Client: The target is a hemerythrin family protein from Comamonadaceae.

Target sequence: MNIEWKDSYLVGDGRIDSQHRHLFKLADLVVNAPDQNEFRLAAMQLYGYMRTHFADEEILMRTSNYPAYHEHQQLHNELLTRFNAISHSFAQGVWNKDEILAFMTTWLLEHIGQEDAKIAAYIRQQSP

Starting antibody Fv: VH: EVQLVESGGGLVQPGGSLRLSCAASGFDISYFDMHWVRQAPGKGLEWVASIRVFRGRTYYADSVKGRFTISADTSKNTAYLQMNSLRAEDTAVYYCARLGTKSLSQISLLYDYWGQGTLVTVSS VL: DIQMTQSPSSLSASVGDRVTITCRASQDIGDNLAWYQQKPGKAPKLLIYSATSLESGVPSRFSGSRSGTDFTLTISSLQPEDFATYYCQQFDFSSGISTFGQGTKVEIK

Consultant: The structures and binding effects described here, however plausible, are computed rather than measured.

Client: Each chain is numbered sequentially, with H: and L: marking the antibody's heavy and light chains and target residues unprefixed. What does K to E at position H:102 do?

Consultant: H:K102, in CDR-H3, only grazes L101. The replacement is predicted to weaken binding. Glutamate grazes the same residue and H:R57 gains a hydrogen bond to Q114, but H:L104 loses A27 and L108. Reversing the charge may unsettle the loop's hydrophobic packing.

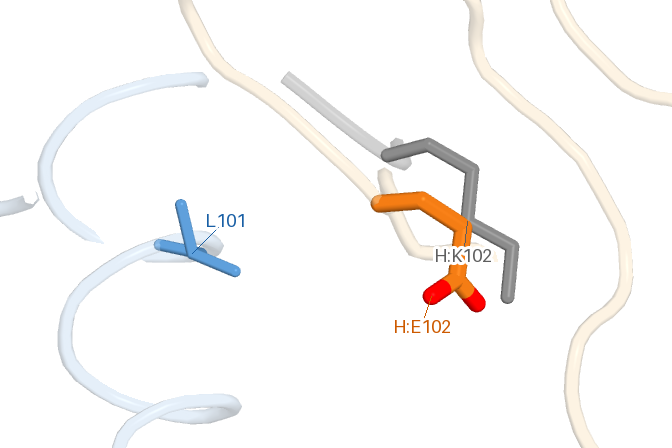
K to E at position H:102 beside L101, with the old side chain gray, the new one orange and target residues blue. Throughout, dashed lines are the polar contacts of just the one model drawn; only those that persist from model to model count as bonds in the text.

Client: What about S to I at position H:103?

Consultant: This CDR-H3 serine also just brushes L101. The variant comes out behind in the prediction. Isoleucine lies against I3, V31 and L101, while H:L104 trades A27, V31 and L101 for M1 and a backbone hydrogen bond with N2. The new side chain seems to displace a better-placed neighbor.

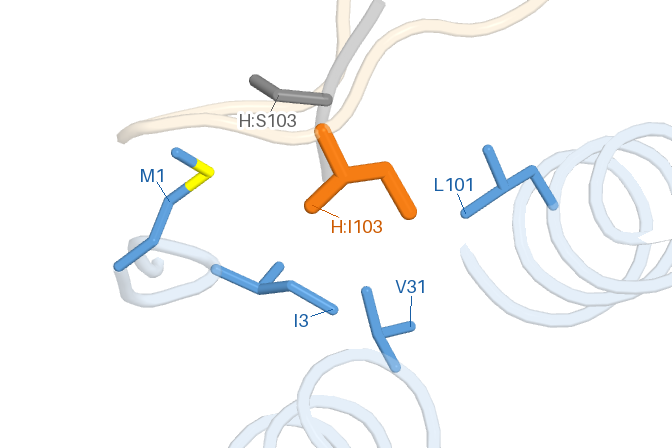
S to I at position H:103, with M1, I3, V31 and L101.

Client: And Y to D at position H:31?

Consultant: H:Y31, in CDR-H1, rests against I86, E99 and F103. This is a far poorer predicted binder, so the starting sequence remains the working design. The model settles on no reliable arrangement from which to read new contacts. Aspartate probably fails by removing the ring and bringing negative charge near E99.

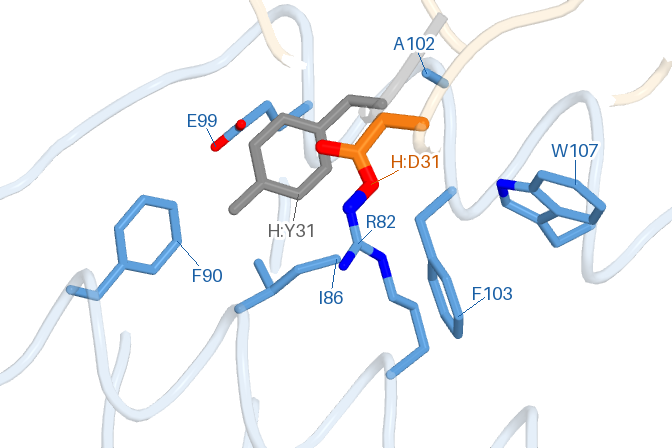
Y to D at position H:31, with R82, I86, E99 and F103.

Client: How does G to Q at position H:100 fare?

Consultant: This CDR-H3 glycine has no consistent contact with the target. The replacement is predicted to strengthen binding and enters the working design. Glutamine hydrogen-bonds to the backbone of D98 and leans on L101, while H:R57 gains a hydrogen bond to Q114. The added side chain plausibly anchors the loop, using both its polar tip and its nonpolar stem.

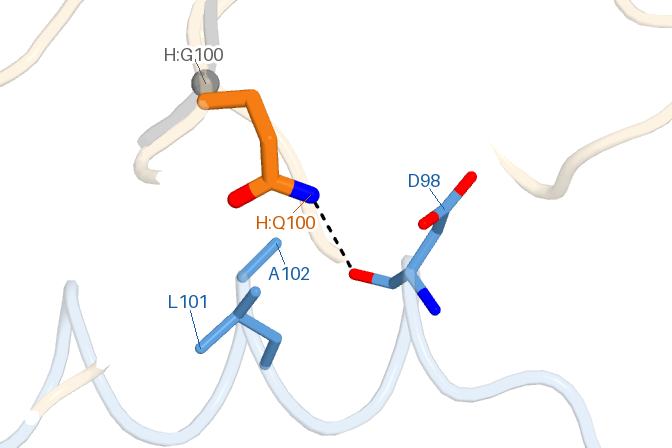
G to Q at position H:100, with D98, L101 and A102.

Client: What happens with Y to R at position H:31?

Consultant: The tyrosine still contacts I86, E99 and F103. Arginine comes out far behind the working design in the prediction. It keeps I86 and E99 but loses F103 and sits near the positive R82. Repulsion and the missing ring likely outweigh a new contact between H:F54 and E78.

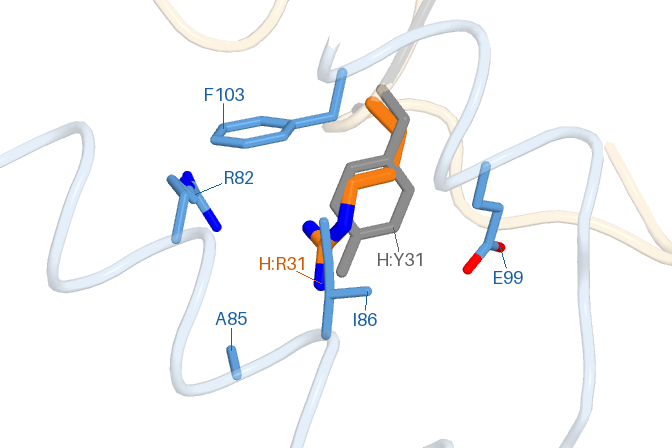
Y to R at position H:31, with R82, I86, E99 and F103.

Client: And the round with S to A at position L:98?

Consultant: L:S98, in CDR-L3, makes no lasting contact with the target. Predicted binding is essentially unchanged, and serine stays. Alanine finds no partner either, suggesting that the hydroxyl matters little.

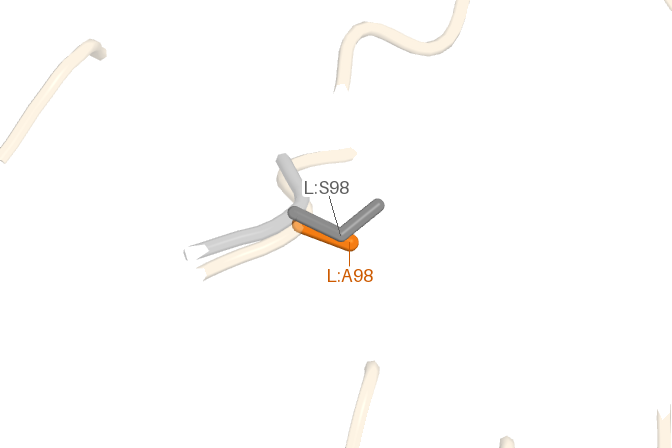
S to A at position L:98, with no target residue near enough to draw.

Client: What does L to I at position H:104 do?

Consultant: This CDR-H3 leucine nestles among the helical residues A27, V31, L101, M104, T105 and L108. The variant comes out about level in the prediction, so leucine stays. Isoleucine touches D28, M104 and T105, and H:R57 loses its bond to Q114. The contacts do not explain why so much lost packing is tolerated.

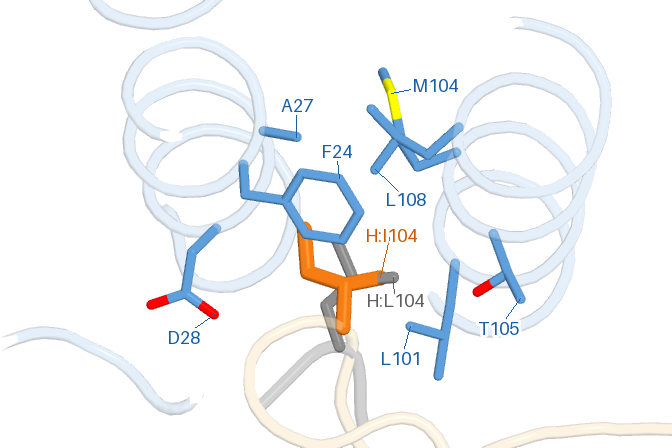
L to I at position H:104, with A27, D28, L101, M104, T105 and L108.

Client: How about F to G at position L:93?

Consultant: L:F93, in CDR-L3, lies against L109 and E110, and its backbone hydrogen-bonds to Q114. Predicted binding hardly moves, and the working design keeps phenylalanine. Glycine only skims L109 and Q114, and other residues lose contacts with L101, F103 and Q114. However, H:R52 now meets L109 and E110, and the H:Y31 backbone bonds to T106, which may compensate.

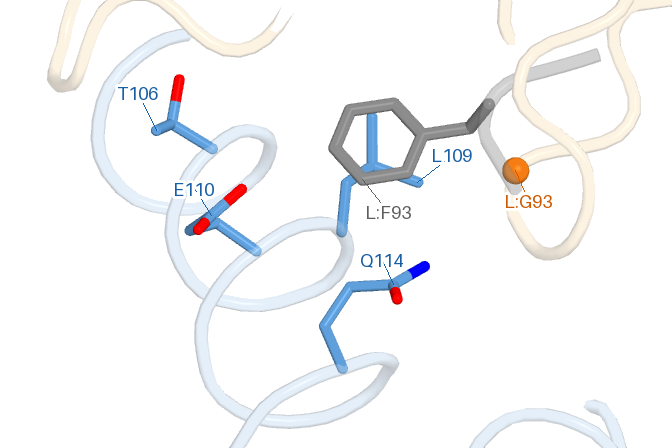
F to G at position L:93, with T106, L109, E110 and Q114.

Client: And T to L at position H:101?

Consultant: H:T101, in CDR-H3, sits against the target's L101 and T105. The replacement is predicted to weaken binding greatly and is dropped. Leucine keeps only T105, while H:Q100 loses L101, H:Y31 loses F103 and H:R52 loses T106. Such scattered losses suggest that extra bulk in a tight spot shifts several loops.

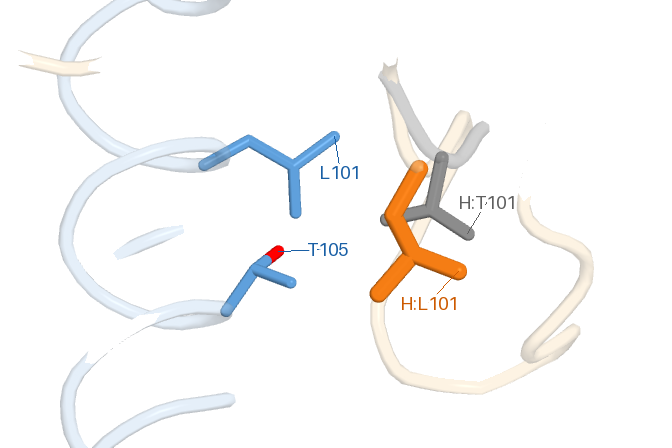
T to L at position H:101, with the target's L101 and T105.

Client: What comes of V to M at position H:53?

Consultant: This CDR-H2 valine has no regular partner on the target. The variant is a better predicted binder and becomes the working design. Methionine itself merely grazes R82, but H:Y31 gains F90, H:F54 gains W107 and E110, and H:D112 no longer sits near the like-charged D98. The benefit looks indirect, perhaps through better seating of the nearby rings.

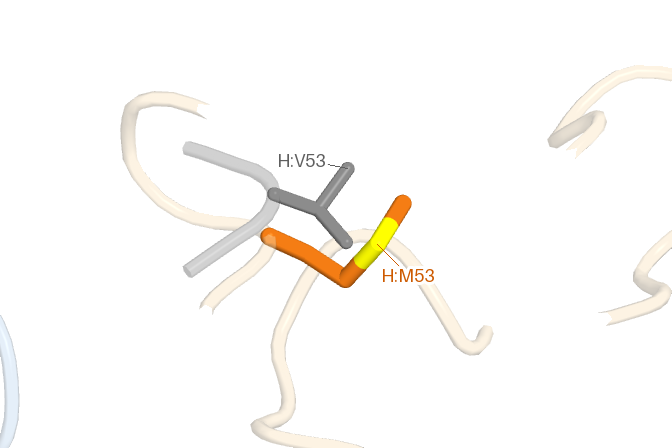
V to M at position H:53, with no target residue near enough to draw.

Client: What about F to D at position H:54?

Consultant: H:F54, in CDR-H2, contacts L79, R82, F103, T106, W107 and E110, and its backbone hydrogen-bonds to R82. Aspartate gives a poorer predicted binder and is not kept. It forms a salt bridge with R82 and touches T106, but lies near the negative E110. The bridge apparently cannot repay that repulsion and the loss of broad aromatic packing.

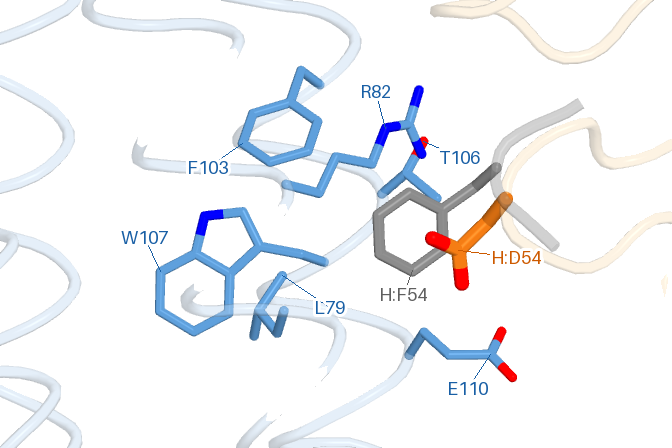
F to D at position H:54, with L79, R82, F103, T106, W107 and E110.

Client: How does the round with L to F at position H:109 go?

Consultant: This CDR-H3 leucine lightly touches the target's T105 and L109. The prediction is roughly a tie, so leucine remains. Phenylalanine meets both residues more fully, but H:Q100 loses L101 and H:D112 is again near D98. These effects may cancel.

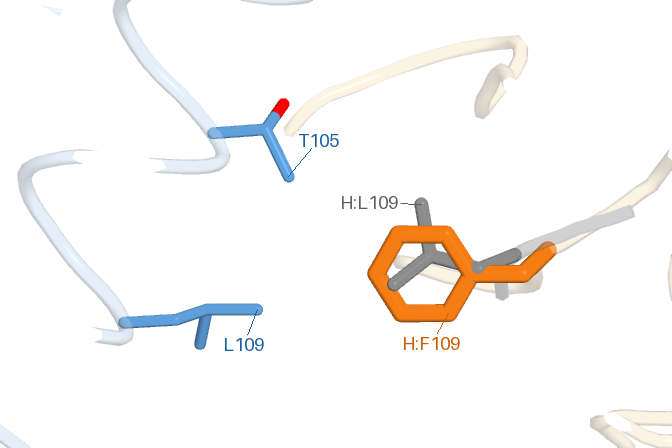
L to F at position H:109, with the target's T105 and L109.

Client: And Y to F at position H:31?

Consultant: The tyrosine now contacts I86, F90, E99 and F103. Phenylalanine makes a comparable predicted binder, and tyrosine stays. The new ring keeps all those partners, although H:R52 loses its salt bridge with E110. Taken with the aspartate and arginine results, this suggests that the ring matters and the hydroxyl is dispensable.

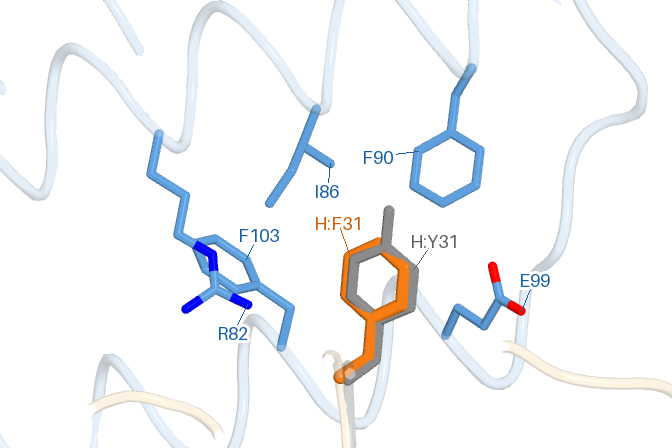
Y to F at position H:31, with I86, F90, E99 and F103.

Client: What does S to R at position H:105 do?

Consultant: This CDR-H3 serine shares a backbone-to-backbone hydrogen bond with E4. Arginine comes out ahead in the prediction and joins the working design. It keeps that bond, lies along M1 and I3, and forms a salt bridge with the target's D28, while H:Q106 gains a hydrogen bond to E4. Its long stem and charged tip seem to suit this mixed surface, outweighing the loss of the bridge from H:R52 to E110 and the approach of L:D31 to the like-charged E4.

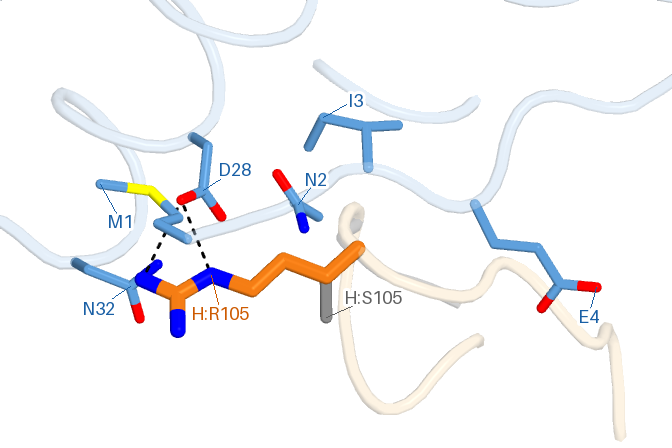
S to R at position H:105, with M1, I3, E4 and D28.

Client: Which design is best overall?

Consultant: It combines G to Q at position H:100, V to M at position H:53 and S to R at position H:105. It is a far better predicted binder than the start, with a confidently modelled interface.

Final design: VH: EVQLVESGGGLVQPGGSLRLSCAASGFDISYFDMHWVRQAPGKGLEWVASIRMFRGRTYYADSVKGRFTISADTSKNTAYLQMNSLRAEDTAVYYCARLQTKSLRQISLLYDYWGQGTLVTVSS VL: DIQMTQSPSSLSASVGDRVTITCRASQDIGDNLAWYQQKPGKAPKLLIYSATSLESGVPSRFSGSRSGTDFTLTISSLQPEDFATYYCQQFDFSSGISTFGQGTKVEIK

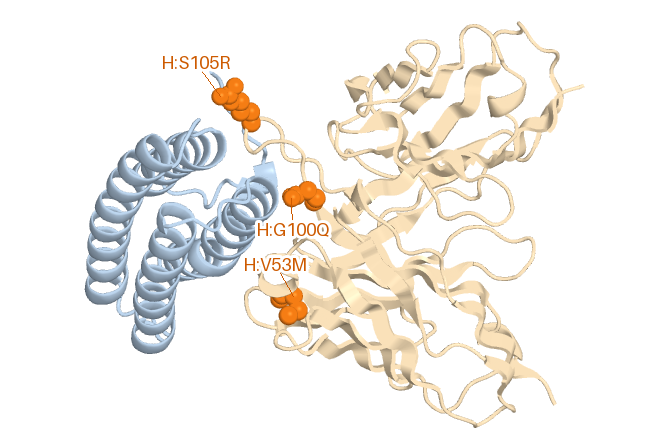
The whole final complex, with the target pale blue, the binder pale orange and side chains that differ from the start as orange spheres.

Client: What does this target want from a binder?

Consultant: The predictions favor aromatic rings at H:31, against I86, F90 and F103, and at H:54, against L79, F103 and W107, with methionine alongside at H:53. In CDR-H3 they favor glutamine at H:100 to reach the D98 backbone, compact residues at H:101 and H:103, a branched hydrophobic residue at H:104, and arginine at H:105 to pair with D28. In the final model, H:R55, H:R57 and H:R98 also form salt bridges with acidic target residues, though no round tests them.

The predictions disfavor charged replacements for the rings at H:31 and H:54, glutamate at H:102, and hydrophobic bulk that disturbs neighboring contacts. The replacements tried at L:93, L:98 and H:109 make little difference. Predicted binding gains most where a lightly used position adds contacts, directly or through its neighbors, while leaving the existing packing in place.